# Substitutions in a minibinder against a response regulator receiver protein

The target is a response regulator receiver protein from Methanomicrobiales.

Target sequence: MMRILVTDDSAFQRNIIISILKDYGYEYIEAANGVEAIEAALNHRPNLILLDIYMPDSGGFDFLEEAGRLELGIPVVILTSDIQDTTREKCLELGASGFLNKPVVKDDLLEKISDLVHVG

Starting binder sequence: SLLAQYIDADSPAGQRDLRKLREPFRPFRGETEAELNENFGPFMTAELFDELMEAADRLHARDVREFGPPQ

The two are predicted to dock like this:
């Protein structure tokens, strides 16, 4: 069973994503910040992590750094409204596996999951 | 009332959400329920989308009155 961790400080945006996941038979876990996301990743071992990089207080970058330090080995897809080349390079350097533009659209989400989860 | 399940428009956190959501979702105004469902799944009904945009617009108008137009 495929399990997706959805990390975004906006409950509304999380619920858009979760509705799509439920409709396509994925399990899901929510996190509203980086600390919750680390705990969820360790406790529930998701197959993919969706992460809002611009959560308050650098929480998205802090998550990426900690996930790398802990060697979680779980693909992380960055959710962003706009990505500058330098921010994109930083995320990739920290181990990001891909990117999705917000608002997250169904077909883009499903395509990204298919690309990353079927490989593992 | 549907929106209230997800955003408390009178709270600081809810207002932060509304400010962040207004511009990204603005291009989807005028879409039918079928189009909204196709883009965002069954969560995004036409009623919920309208509530979101109305709440976001009210907050935006209040912000303009208090702080002037955004750049």
């Amino acid at each position: 069973m495929m399990r997706i961790l959805v990390t975004d400080d906006s409950a509304f945006q999380r619920n858009i994503i979760i509705s799509i996941l439920k409709d396509y038979g994925y399990e899901y876990i929510e996190a509203a910040n980086g600390v919750e996301a680390i705990e969820a990743a360790l406790n529930h071992r998701p197959n993919l992590i969706l992460l809002d990089i611009y959560m308050p207080d650098s929480g998205g970058f802090d998550f990426l750094e900690e996930a790398g330090r802990l060697e979680l080995g779980i693909p992380v897809v960055i959710l962003t409204s706009d990505i500058q080349d330098t921010t994109r390079e930083k995320c990739l350097e920290l181990g990001a596996s891909g990117f999705l533009n917000k608002p997250v659209v169904k077909d883009d989400l499903l395509e990204k999951i298919s690309d990353l989860v079927h490989v593992g | 009332s549907l929106l209230a399940q997800y955003i408390d428009a009178d709270s600081p956190a809810g207002q932060r959400d509304l400010r962040k959501l207004r511009e990204p979702f603005r291009p989807f105004r005028g879409e039918t329920e079928a189009e909204l469902n196709e883009n965002f799944g069954p969560f995004m009904t036409a009623e919920l989308f309208d509530e979101l945009m109305e709440a976001a617009d009210r907050l935006h108008a209040r912000d303009v009155r208090e702080f002037g137009p955004p750049q």

Every structure and every change in binding described here is a computed prediction, not a measurement.

## Pro42→Asp

The starting design is the first template, meaning the best design so far, from which each variant is made. Its loop residue Pro42 only grazes target Ser19 and Asp23. With Pro42→Asp, predicted binding is essentially unchanged relative to the template. The new carboxylate lies near the like-charged Asp23, apparently at little cost in this peripheral spot. Pro42 stays.

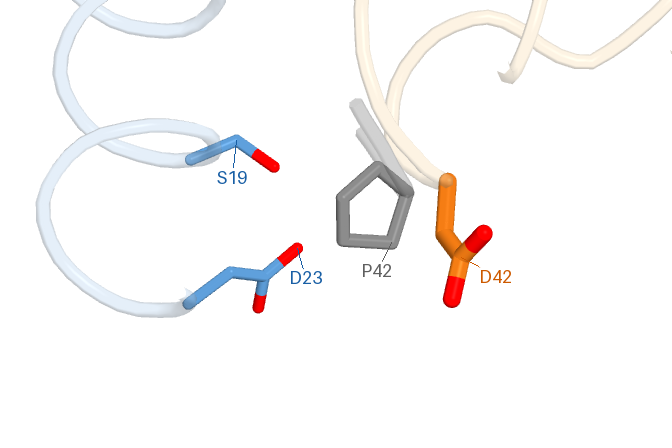
Pro42→Asp beside target Ser19 and Asp23, with the old side chain gray, the new one orange and target residues blue. In every panel, a dashed line is a polar contact in that particular model; the text follows the consensus of the predictions, so the two can differ.

## Phe43→Ile

In the same binder loop, Phe43 rests against target Phe12, Asn15 and Ile16 and makes a backbone hydrogen bond to Ser19. For modelled binding, Phe43→Ile is neutral. Isoleucine touches Asn15, Ile16 and Ser19 but gives up Phe12 and the hydrogen bond, while binder Phe25 loses Ile16. A smaller hydrophobic side chain seems sufficient here. The template keeps Phe43.

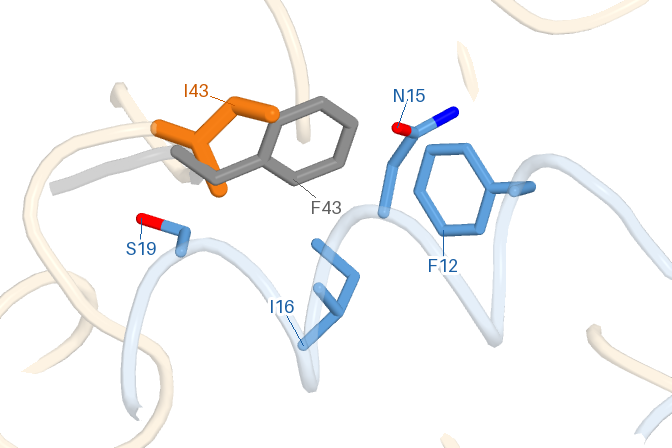
Phe43→Ile with target Phe12, Asn15, Ile16 and Ser19.

## Gly41→Ile

Binder Gly41, just after helix 3, brushes target Ser19 and Ile20. The Gly41→Ile variant's predicted affinity sinks far below the template's. Isoleucine reaches target Phe12 and Ile16, and the binder shifts, losing the salt bridge from its Lys20 to target Asp9 along with packing by its Asp17 and Leu21. The loop probably needs glycine's small size or backbone freedom, so Gly41 remains.

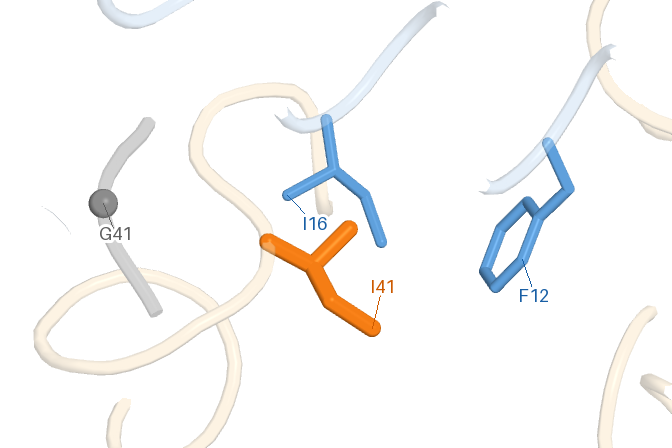
Gly41→Ile with target Phe12 and Ile16, the old binder laid onto the new pose.

## Phe25→Val

Phe25, on binder helix 2, lies against target Ile16 and Pro103. The bottom line on Phe25→Val is much poorer predicted binding. No reliable bound arrangement emerges, so there are no new contacts to read. Valine is hydrophobic too, but presumably too short to fill the ring's space. The substitution is dropped.

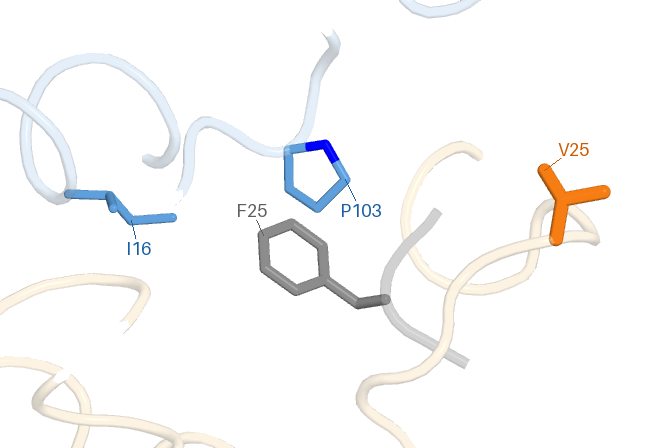
Phe25→Val laid onto the earlier design's pose, with target Ile16 and Pro103.

## Leu48→Pro

Leu48, on binder helix 4, touches target Phe12. With Leu48→Pro, computed binding is greatly weakened relative to the template. Proline makes no lasting target contact, and binder Tyr6, Leu21 and Met44 also lose some packing. Because proline lacks the amide hydrogen that helices use for hydrogen bonding, it may distort the helix as well as uncover Phe12. Leu48 is kept.

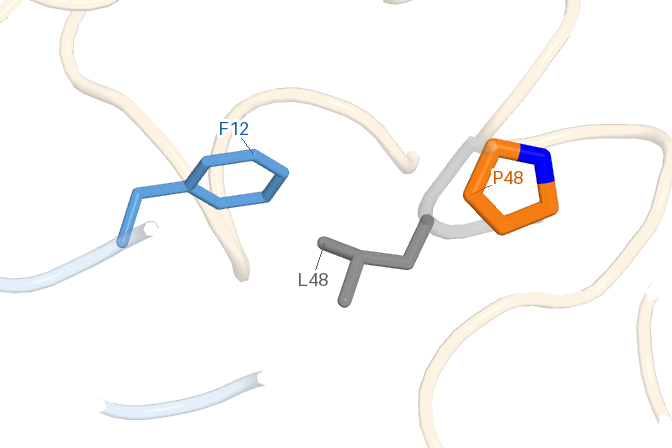
Leu48→Pro with target Phe12.

## Leu21→Ala/Phe40→Tyr

Binder Leu21, on helix 2, meets target Phe12 and Gln13, while binder Phe40, on helix 3, sits against target Ile16, Pro103, Val104 and Val105. For predicted binding, Leu21→Ala/Phe40→Tyr is detrimental. Alanine falls out of contact, tyrosine loses Ile16, and the salt bridge from binder Lys20 to target Asp9 disappears. Either lost bulk or a hydroxyl in nonpolar surroundings could be responsible. Neither substitution is carried forward.

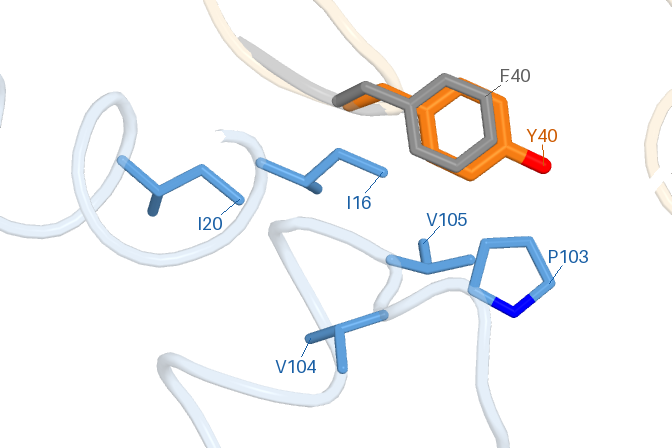
Phe40→Tyr with target Ile16, Ile20, Pro103, Val104 and Val105.

## Phe40→Lys

Now binder Phe40 alone is replaced, on its patch of target Ile16 and Pro103 to Val105. The Phe40→Lys variant's affinity is expected to fall far below the template's. The binder finds no convincing placement, probably because burying a charge among nonpolar residues strips it of water without offering a partner. Phe40 stays.

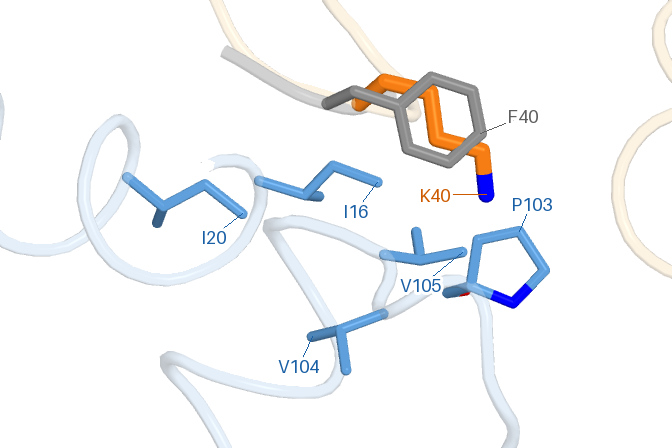
Phe40→Lys with target Ile16, Ile20, Pro103, Val104 and Val105.

## Tyr6→Asn

Tyr6, on binder helix 1, leans on target Phe12 and Asn15. The verdict on Tyr6→Asn is poorer modelled binding. Asparagine still touches Phe12 but no longer reaches Asn15, and its small amide likely offers less packing surface than an aromatic ring. The template is unchanged.

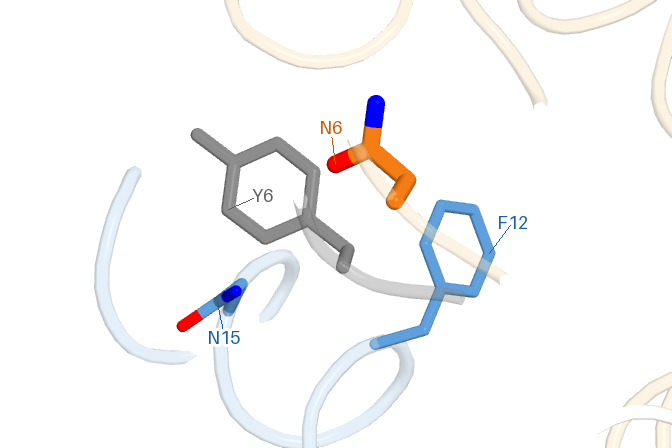
Tyr6→Asn with target Phe12 and Asn15.

## Phe28→Tyr

Phe28, on binder helix 2, contacts target Pro103. With Phe28→Tyr, predicted binding is improved relative to the template. Tyrosine only skims target Pro103 and Val105, while binder Pro42 settles against target Ser19. A hydroxyl may suit a partly exposed position, but the contacts do not clearly explain the gain. This variant becomes the template.

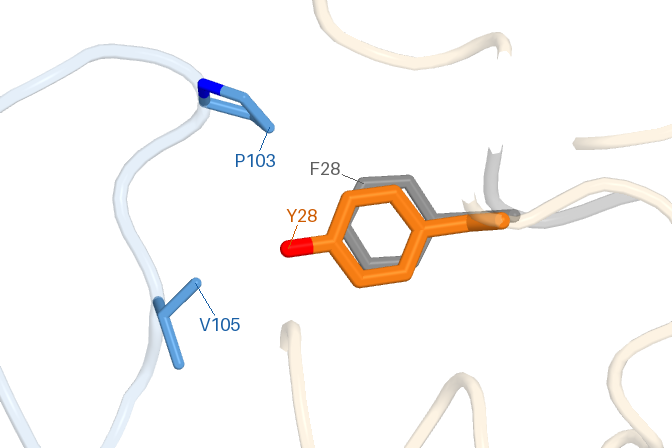
Phe28→Tyr with target Pro103 and Val105.

## Tyr6→Gln/Glu38→Trp

Binder Tyr6 covers target Phe12 and Asn15. Binder Glu38, on helix 3, forms a salt bridge with target Lys106 while lying near the like-charged Asp107. For computed binding, Tyr6→Gln/Glu38→Trp is detrimental. Glutamine keeps Phe12 and hydrogen-bonds to Asn15, and tryptophan makes a backbone hydrogen bond to Lys106. These gains may not repay the loss of the tyrosine ring, the salt bridge and binder Leu3's contact with Phe12, though the blame cannot be divided. Both substitutions are dropped.

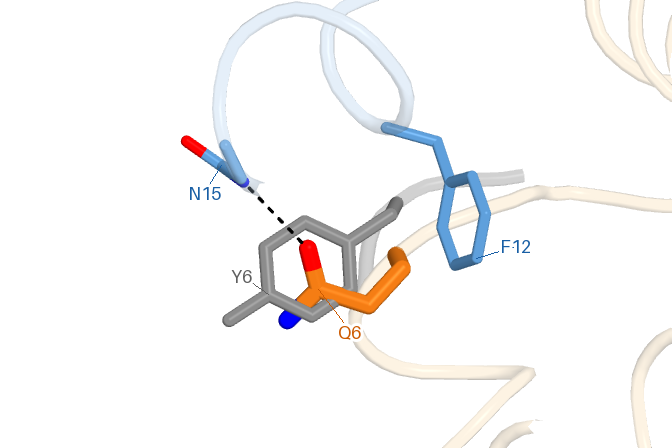
Tyr6→Gln with target Phe12 and Asn15.

## Met44→His

Binder loop residue Met44 nestles against target Phe12 and Ile16. The Met44→His variant's predicted affinity drops far below the template's. Histidine touches the same residues, but binder Leu3 leaves Phe12 and binder Glu38 loses its salt bridge with target Lys106. A rigid, polar ring probably fits this greasy surface less well than flexible methionine, even with the same neighbours. Met44 remains.

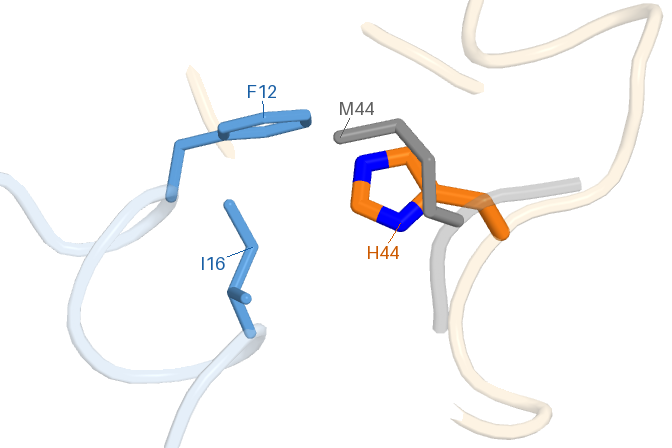
Met44→His with target Phe12 and Ile16.

## Tyr6→Val

Binder Tyr6, against target Phe12 and Asn15, is now exchanged for a small nonpolar residue. The bottom line on Tyr6→Val is poorer predicted binding. Valine touches target Ala11 and Phe12 but misses Asn15. Since polar and nonpolar replacements both fall short, the ring's size and shape likely matter. Tyr6 is retained.

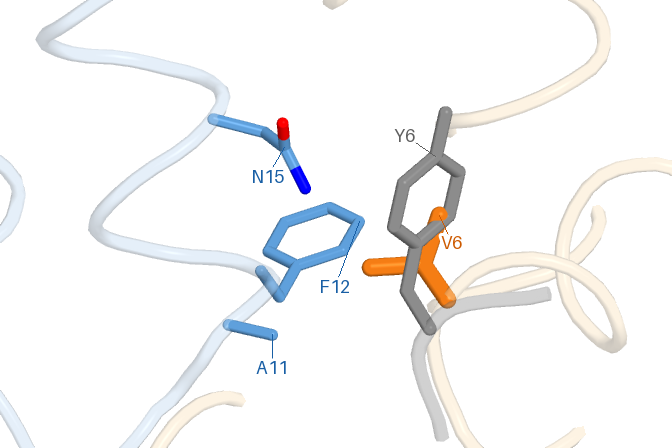
Tyr6→Val with target Ala11, Phe12 and Asn15.

## Lys20→Arg

In the current template, Lys20 on helix 2 forms salt bridges with target Asp9 and Asp52, close to the target's positive Lys102. With Lys20→Arg, modelled binding is improved. Arginine pairs with Asp52 alone in this structure and remains near Lys102, so added contacts do not explain the result. Its broad guanidinium group may fit the acidic site better. Arg20 joins Tyr28 in the template.

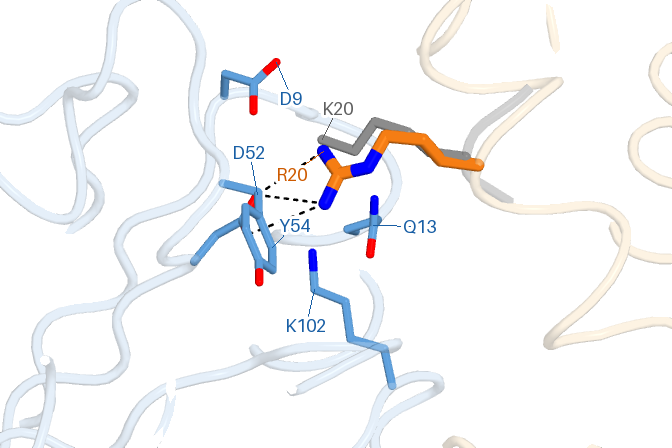
Lys20→Arg with target Asp9, Gln13, Asp52, Tyr54 and Lys102.

## Pro24→Gln/Asn37→Gln

Pro24, on binder helix 2, touches target Pro103, whereas Asn37, on binder helix 3, has no persistent target contact. For predicted binding, Pro24→Gln/Asn37→Gln is beneficial. Gln24 hydrogen-bonds to target Gln13 and lies along Lys102 and Pro103, while Gln37 stays out of contact. The structure suggests position 24 as the likelier source of the gain, but neither substitution is tested alone. Both enter the template.

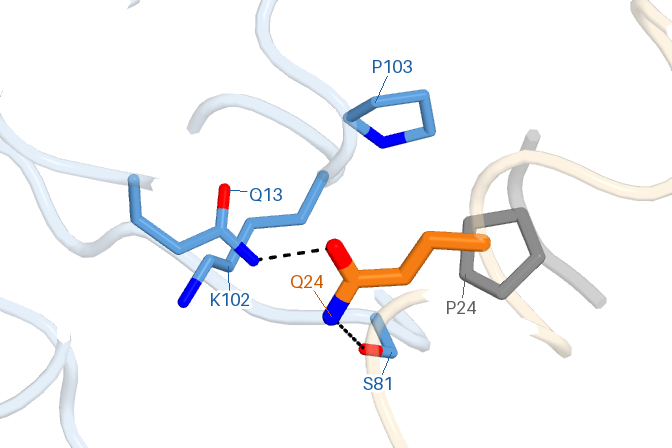
Pro24→Gln with target Gln13, Ser81, Lys102 and Pro103.

## Gln24→Asp/Phe43→Trp

Binder Gln24 engages target Gln13, Lys102 and Pro103, and binder Phe43 meets target Phe12, Asn15, Ile16 and Ser19. The Gln24→Asp/Phe43→Trp variant's computed affinity sinks below the template's. Aspartate keeps its predecessor's partners and adds a hydrogen bond to target Ser81. Tryptophan touches Ser19 without the backbone hydrogen bond, and binder Pro42 loses target Ser19 and Asp23. A partly buried charge or a crowded loop could be the cause. Neither substitution is kept.

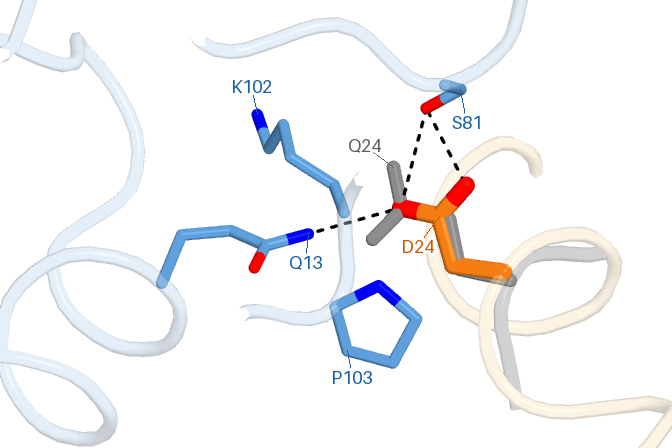
Gln24→Asp with target Gln13, Ser81, Lys102 and Pro103.

## Asn39→Thr

Asn39, on binder helix 3, shares a main-chain hydrogen bond with target Lys106. The verdict on Asn39→Thr is that predicted binding is largely unaffected. Threonine preserves the bond and adds contact with target Val105. A bond between backbones plausibly depends little on the side chain. Asn39 stays.

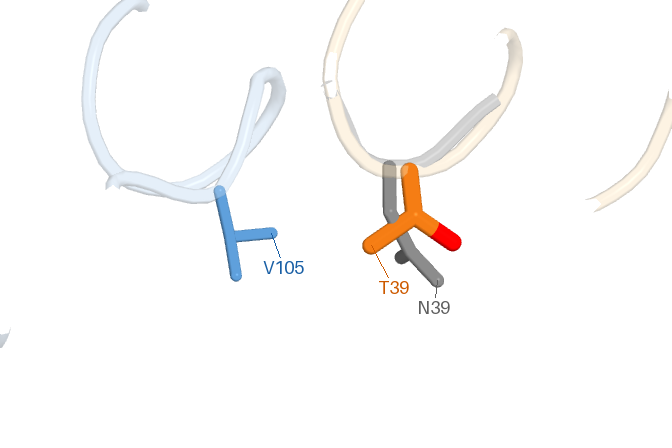
Asn39→Thr with target Val105.

## Leu48→Met

Binder Leu48 still faces target Phe12 from helix 4. With Leu48→Met, expected binding is about the same as the template's. Methionine keeps the Phe12 contact and, unlike proline, sits comfortably in a helix, which likely explains the tolerance. The template retains leucine.

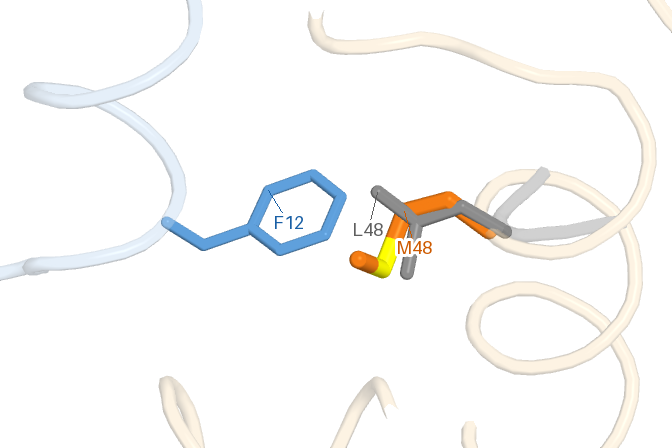
Leu48→Met with target Phe12.

## His60→Gln

His60, further along binder helix 4, makes no stable contact with the target. For predicted binding, His60→Gln is neutral. Glutamine makes none either, consistent with a position outside the interface. His60 remains.

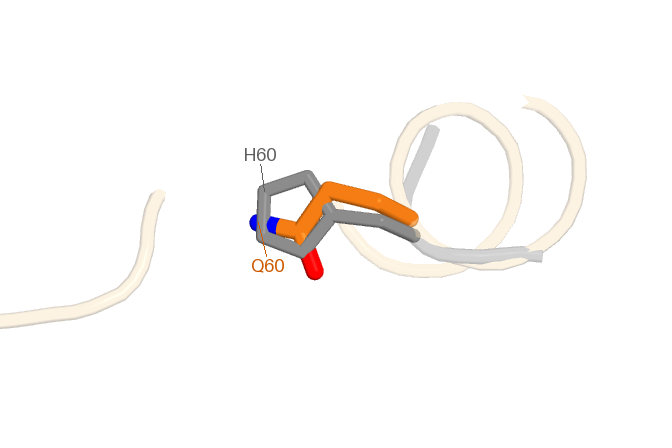
His60→Gln, with no target residue near enough to be drawn.

## The final design

The best design carries Lys20→Arg/Pro24→Gln/Phe28→Tyr/Asn37→Gln. Its predicted binding is far better than the starting design's, and its interface is modelled with confidence.

Final binder sequence: SLLAQYIDADSPAGQRDLRRLREQFRPYRGETEAELQENFGPFMTAELFDELMEAADRLHARDVREFGPPQ

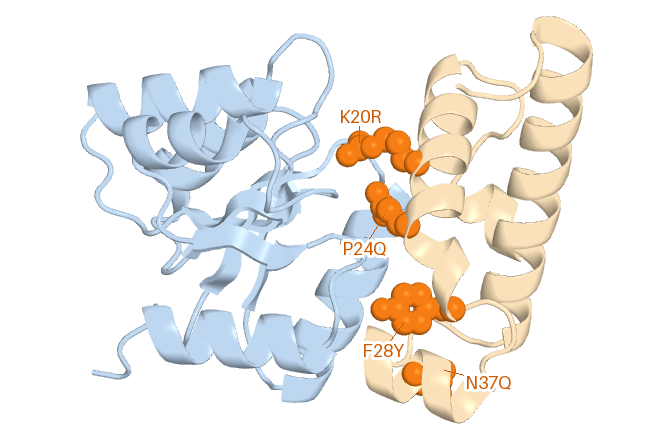
The final complex, with the target pale blue, the binder pale orange and side chains that differ from the start as orange spheres.

## What this target wants from a binder

The predictions favor hydrophobic cover for target Phe12, Ile16 and Pro103 to Val105. On the binder, that means phenylalanine at 25 and 40, a large ring such as tyrosine at 6, methionine at 44, and leucine or methionine at 48. Position 43 accepts phenylalanine or isoleucine. Leu21 is probably worth keeping, although it is never changed alone.

Around this core, they favor arginine at binder position 20, which in the final model pairs with both target Asp9 and Asp52, and tyrosine at binder position 28. Glutamines at 24 and 37 are favored together, with Gln24 hydrogen-bonding to target Gln13. Binder Glu38 and the backbone of residue 39 hold target Lys106.

The predictions argue against putting charged or polar side chains on the hydrophobic patch, shrinking the binder's rings at 6 and 25, replacing its Gly41 with a bulky branched residue, or placing proline at 48.